Q: How can a nanobody grip a mostly helical surface where leucines, an isoleucine and a tyrosine lie among acidic side chains that are costly to take out of water? The target is a RelE/ParE family toxin from a type II toxin-antitoxin system of Coriobacteriales.

Target: MPAPRILPAAYEDILNIADYRIREVGPNSAETITNRLLDTSDLLEETPLIGPLHHDPALQSMGYRKLLCGHYVCIYRIVDDIPIVYRVFHESQNYTADFLWEM

Starting nanobody: EVQVVESGGGLVQPGGSLRLSCAASGFTFSNVEIIYGWYRQAPGNQHERVAIIMLDDSTKYPDSVKGRFTISRDNAKNTGYLQMNSLKSEDTAVYYCATLIPPGGKRARYYWGQGTQVTVSS

A: It has to cover nonpolar patches while leaving charges with water or a partner. All structures and binding effects here are computed, not measured. Numbering is sequential along each chain, not by an antibody scheme. Mutations are always in the nanobody, and each variant is compared with its parent, the best design so far.

Q: Met54 in CDR2 rests against target Glu12 and Leu15. Is it correct to say that the M54Y variant outperforms the parent?

A: No; predicted performance is on par. Tyrosine keeps the Glu12 contact but loses Leu15, which suggests that this position need not reach the leucine. Met54 stays.

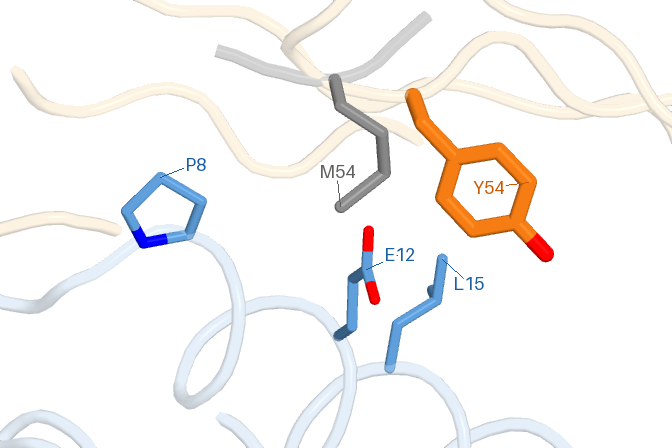
M54Y beside target Pro8, Glu12 and Leu15, with the old side chain gray, the new one orange and target residues blue. In every panel, a dashed line is a polar contact in that particular model; the discussion ignores those that don't recur across predictions.

Q: Leu55 in CDR2 touches target Tyr11, while Arg109 in CDR3 lies against target Asn35 and forms a salt bridge with Asp39. L55W with R109N would impair recognition: true?

A: True, recognition is predicted to suffer. The variant cannot be placed reliably on the target. Lost charge pairing or the bulk of tryptophan could be responsible.

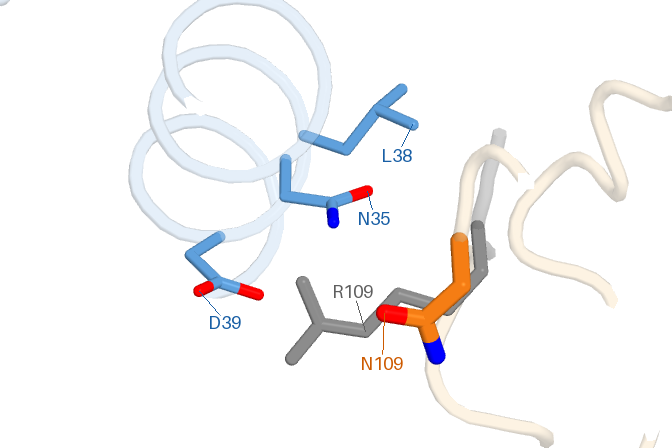
R109N with target Asn35, Leu38 and Asp39.

Q: Tyr110 in CDR3 sits against target Ala18, Glu31 and Thr34, with a backbone hydrogen bond to Asn35. How does Y110D look together with R109F next door?

A: Poor; modelled binding deteriorates, and no dependable pose emerges. Removing a positive charge and adding a negative one plausibly suits this acidic surface badly.

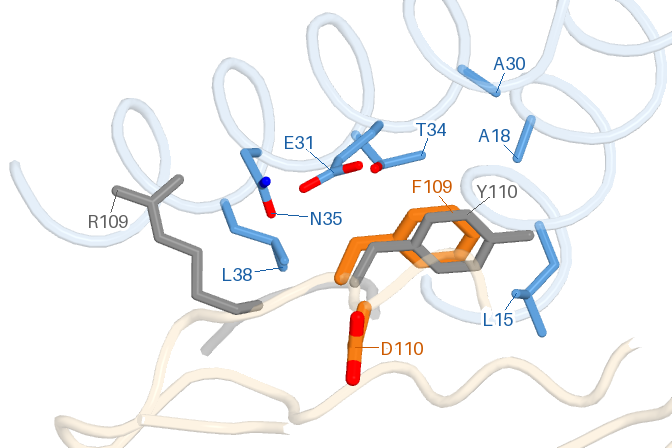
Y110D and R109F laid onto the parent's pose, near target Ala18, Glu31, Thr34 and Asn35.

Q: Ile35 in CDR1 contacts target Tyr11 and Leu15. Briefly: I35V and binding?

A: Essentially no predicted effect. Valine, one carbon smaller, keeps Leu15 and lets go of Tyr11, so that contact seems dispensable.

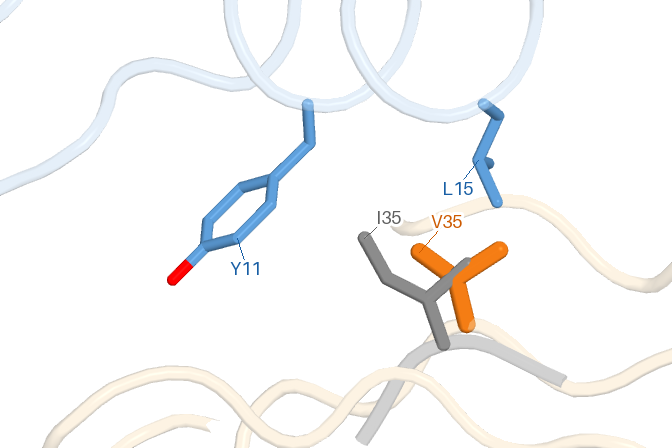
I35V with target Tyr11 and Leu15.

Q: Pro103 in CDR3 grazes target Tyr11 and Asp42. Is P103I a downgrade when paired with Y110S, which removes the ring beside target Ala18?

A: No, it is predicted to be a lateral move. The pose is uncertain, so contacts cannot explain why losing the ring is tolerated here.

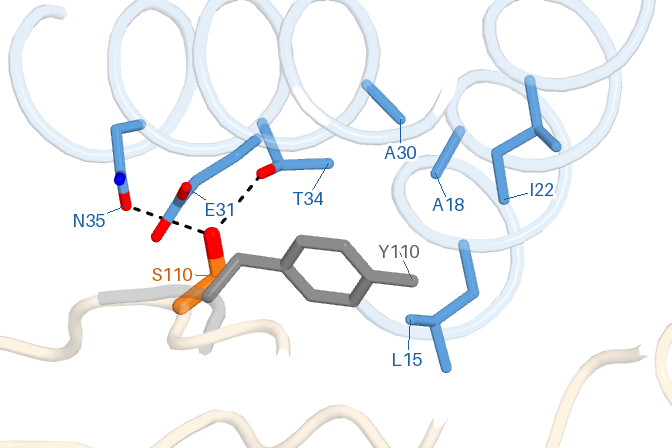
Y110S with target Ala18, Glu31, Thr34 and Asn35.

Q: Does L55D, replacing the leucine against target Tyr11, confer improved recognition?

A: No; computed recognition is unaffected. Aspartate only brushes target Pro8 and Tyr11, and nanobody Ile35 loses target Leu15. The packing of Leu55 apparently contributes little.

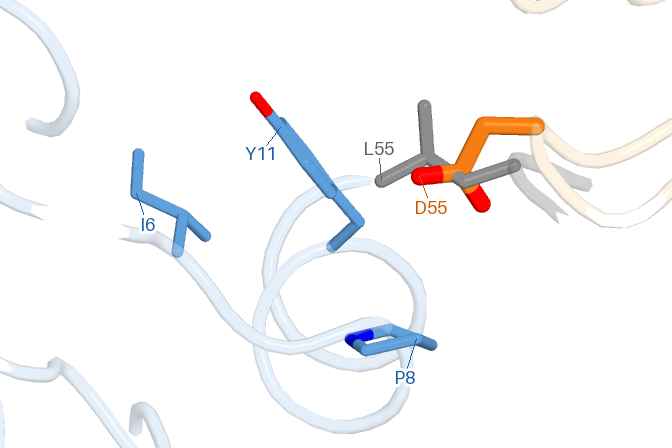
L55D with target Ile6, Pro8 and Tyr11.

Q: In CDR3, Leu100 nestles among target Tyr11, Leu15 and Leu38, and Ala108 just reaches Leu38. Is it correct that L100Y with A108I outperforms the parent?

A: No; it is predicted to underperform, with no trustworthy pose. Two larger side chains may crowd the same nonpolar patch, though neither can be blamed alone.

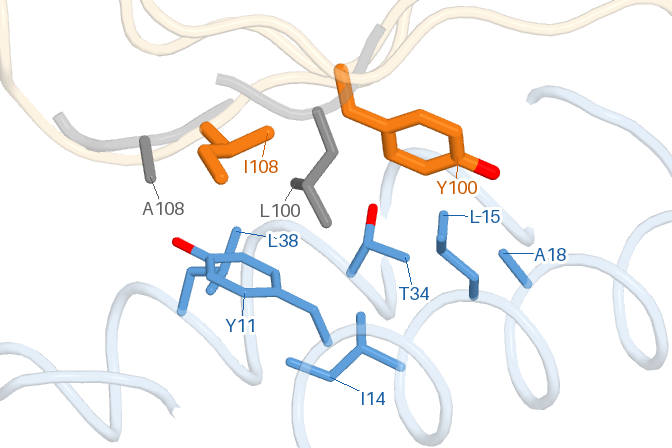
L100Y and A108I with target Tyr11, Leu15 and Leu38.

Q: A108L alone, enlarging that alanine near target Leu38, would impair recognition. True?

A: Not true; predicted recognition stays steady, although the placement is unreliable. Some bulk seems acceptable at 108, which casts suspicion on L100Y in the previous pair, but leucine is an imperfect stand-in for isoleucine.

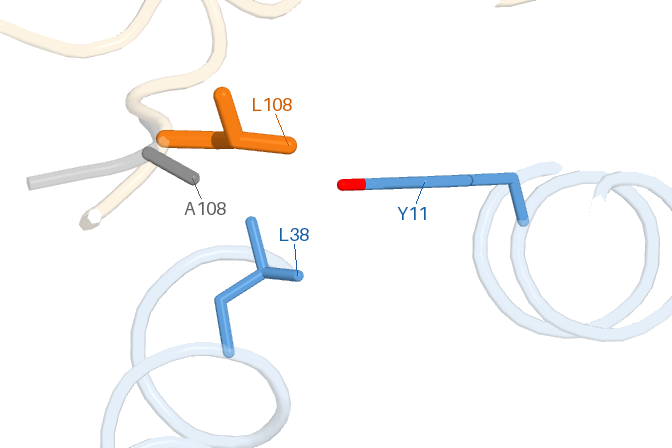
A108L with target Tyr11 and Leu38.

Q: How does R109I with Y110N look, replacing both the partner of target Asp39 and the ring against Ala18, Glu31 and Thr34?

A: Poor; binding is expected to deteriorate, and the geometry is unresolved. Every variant lacking Arg109 so far fares worse, but each carries a second mutation.

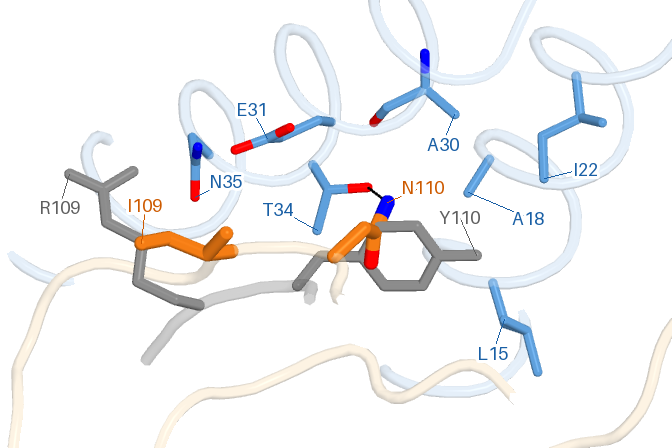
Y110N and R109I with target Ala18, Glu31, Thr34 and Asn35.

Q: Asp57 in CDR2 has no lasting target contact, while Tyr110 has the ring contacts just described. Briefly: D57G plus Y110F, and binding?

A: They greatly improve it in the prediction, and this variant becomes the parent. Phe110 keeps tyrosine's contacts, and nanobody Arg107 gains a salt bridge to target Asp42, while nanobody Ile35, Ile52 and Leu100 each lose a nonpolar contact. Dropping a negative charge may ease repulsion from the acidic target, or glycine may relax the loop, but the pair does not separate these from losing the hydroxyl.

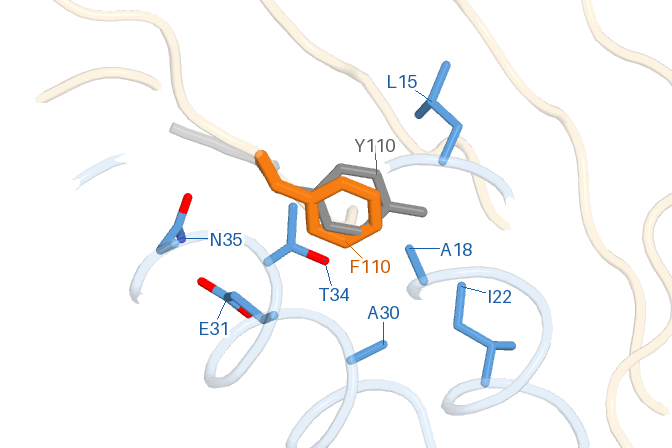
Y110F with target Ala18, Glu31, Thr34 and Asn35.

Q: Arg109 now bridges to target Asp39 and Asp42 while touching Asn35. Should R109K be considered a downgrade?

A: Yes, a large predicted downgrade. Lysine makes neither salt bridge and only skims target Asn35 and Leu38, and nanobody Phe110 loses target Ala18. Contacts gained elsewhere do not compensate. Charge alone seems insufficient, perhaps because lysine lacks arginine's reach and broad hydrogen-bonding tip.

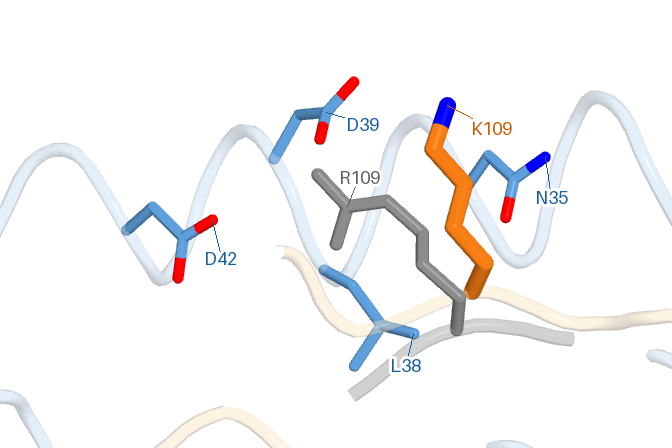
R109K with target Asn35, Leu38, Asp39 and Asp42.

Q: Arg107 in CDR3 leans on target Asp42 and pairs with its charge. Does R107Y improve recognition?

A: No, modelled recognition worsens. Tyrosine finds no stable contact, so the lost salt bridge is the likely cost.

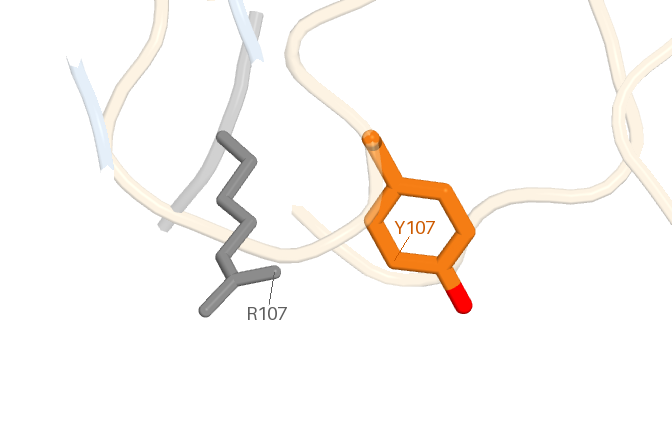
R107Y with the parent laid onto the new pose, and no target residue close enough to draw.

Q: Is it correct that R107K with F110R outperforms the parent? They replace that partner of target Asp42 and the ring against Ala18, Glu31 and Thr34.

A: No; it is predicted to underperform badly, and no pose is convincing. A charge may be poorly accommodated where the ring sits, and lysine may not reproduce arginine's pairing.

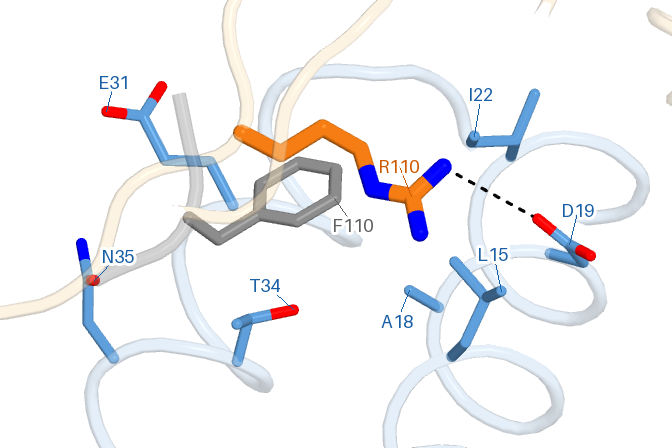
F110R with target Leu15, Ala18, Glu31 and Thr34.

Q: Lys106 in CDR3 forms a salt bridge with target Glu45. K106Y would impair recognition: true?

A: Not true; predicted recognition improves, and K106Y joins the parent. Tyrosine has no persistent target contact here, though nanobody Ile35 regains target Tyr11. The contacts do not readily explain the gain.

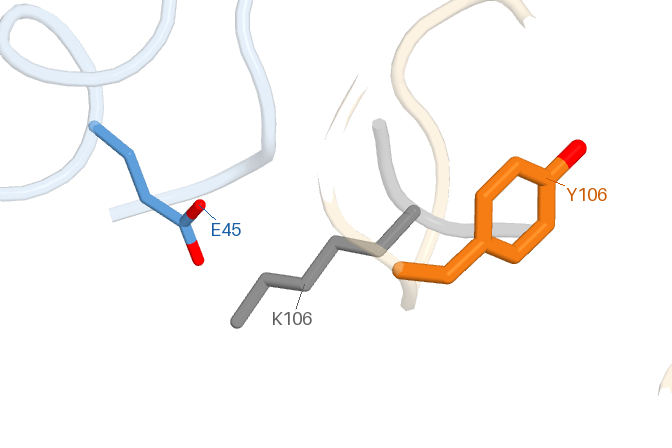
K106Y with target Glu45.

Q: How does F110Y look, restoring the hydroxyl on the ring against target Ala18, Glu31 and Thr34?

A: Unremarkable, with computed binding unchanged, so Phe110 stays. Both rings make the same contacts. This hints that D57G drives the earlier gain, although the background now includes Tyr106.

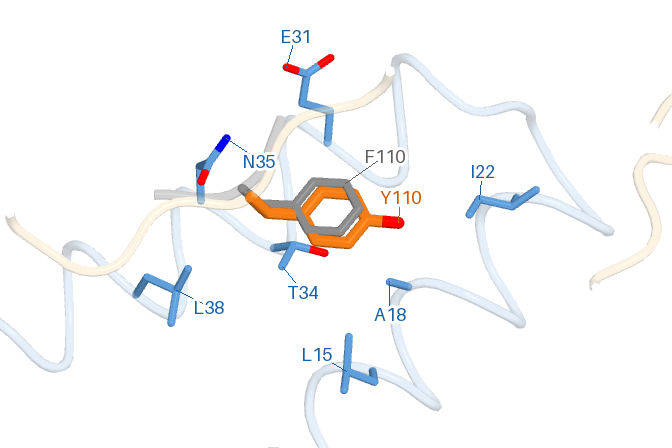
F110Y with target Ala18, Glu31, Thr34 and Asn35.

Q: In this parent, Leu100 contacts target Tyr11, Leu15 and Leu38, and Pro102 in CDR3 scarcely reaches Tyr11. Briefly: L100V plus P102F, and binding?

A: They are predicted to impair it severely. Both new residues touch Tyr11, but the pose shifts, Val100 misses both leucines, and nanobody Ile35 and Met54 also lose target Leu15. Uncovering that patch probably outweighs the contacts gained elsewhere.

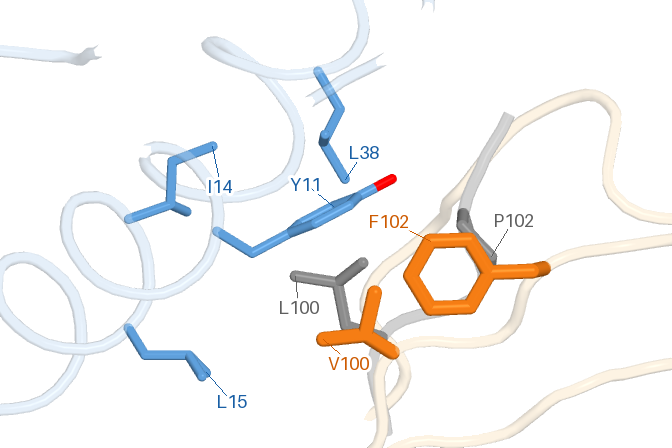
L100V and P102F with target Tyr11, Ile14, Leu15 and Leu38.

Q: Should P102I alone, replacing that proline near target Tyr11, be considered a downgrade?

A: No, a predicted upgrade, and it is carried forward. Ile102 and nanobody Ala108 both settle against Tyr11, while nanobody Tyr106 reaches target Ala3 and Phe110 reaches target Leu15. Closer CDR3 packing seems to outweigh nanobody Ile35 and Leu55 leaving Tyr11, and Arg107 losing a bridge to target Asp39.

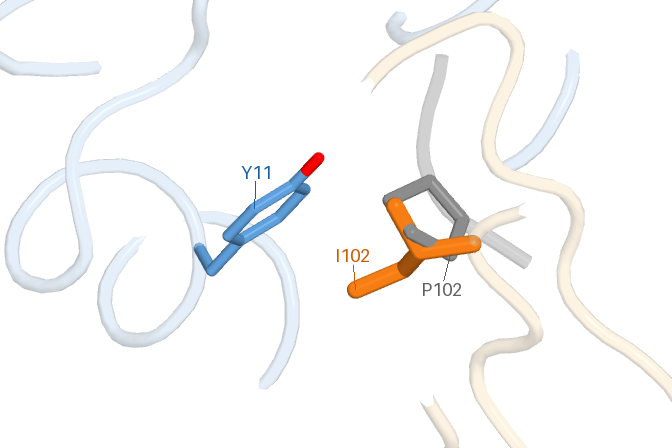
P102I with target Tyr11.

Q: Arg109 still touches target Asn35 and pairs with Asp39. Does R109H confer improved recognition?

A: No; recognition is expected to be unaffected, and arginine stays. Histidine loses the salt bridge but keeps touching Asn35 and adds a hydrogen bond to it, while nanobody Ala108 loses target Tyr11. That bond, which lysine lacks, may compensate.

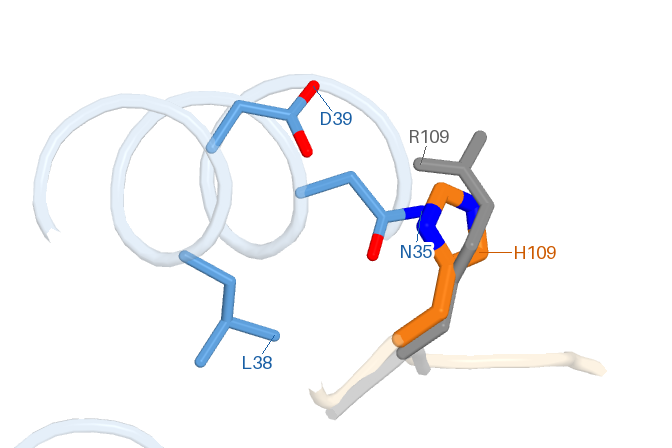
R109H with target Asn35, Leu38 and Asp39.

Q: Phe110 now lies against target Leu15, Ala18, Glu31 and Thr34. Is it correct that F110G outperforms the parent?

A: No; it falls far short in the prediction. Glycine keeps only the backbone hydrogen bond to target Asn35, and nanobody Tyr39 loses its bond to target Asp19. New packing by nanobody Arg49 and Trp112 apparently cannot replace the ring. Since serine is tolerated here alongside P103I, glycine's flexibility may also matter.

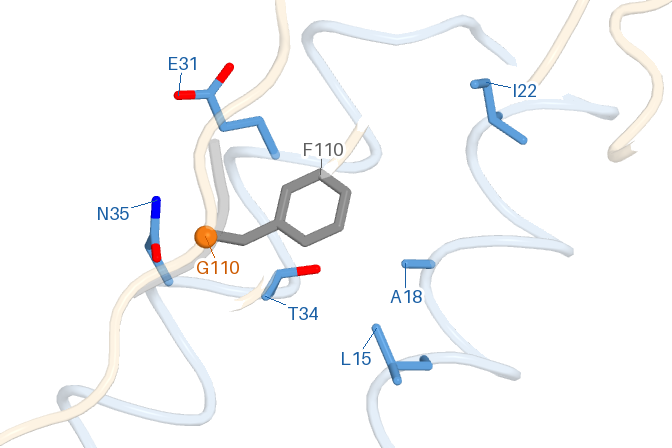
F110G with target Leu15, Ala18, Glu31, Thr34 and Asn35.

Q: Which design is best overall?

A: The one carrying D57G, P102I, K106Y and Y110F. It is predicted to bind far better than the start, and its interface is modelled with confidence.

Final nanobody: EVQVVESGGGLVQPGGSLRLSCAASGFTFSNVEIIYGWYRQAPGNQHERVAIIMLDGSTKYPDSVKGRFTISRDNAKNTGYLQMNSLKSEDTAVYYCATLIIPGGYRARFYWGQGTQVTVSS

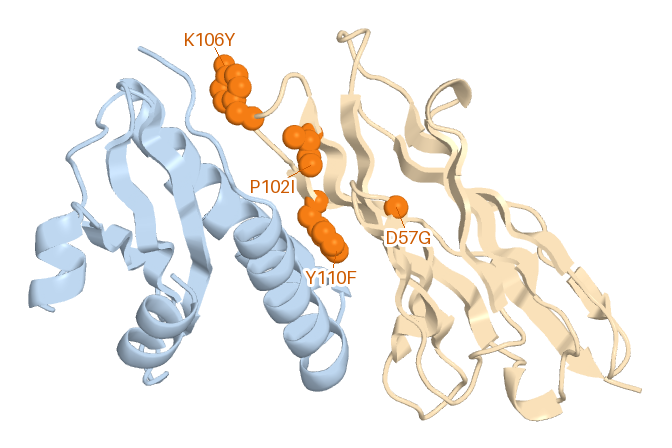
The final complex, with the target pale blue, the nanobody pale orange and side chains that differ from the start as orange spheres.

Q: What does this target want from a binder?

A: The predictions favor nonpolar CDR3 side chains fitted to the target's helices: Leu100 and Ile102 on target Tyr11, and phenylalanine or tyrosine at 110 against target Ala18, Glu31 and Thr34. Beside these they favor well-placed polar groups, with Arg107 near target Asp42 and, at 109, either arginine pairing with target Asp39 or histidine bonding to Asn35. Tyr106 and probably Gly57 help for less clear reasons.

The nanobody's framework also takes part, although no variant tests it: Tyr39 bonds to target Asp19, and His47 and Trp112 cover target Ile22 and Pro27. Nanobody positions 35, 54, 55 and 108 each tolerate the single mutation tried there.

The predictions argue against lysine at 109, tyrosine at 107 and glycine at 110. Charged residues at 110 and resizing Leu100 also look unfavorable, though that evidence comes only from paired mutations.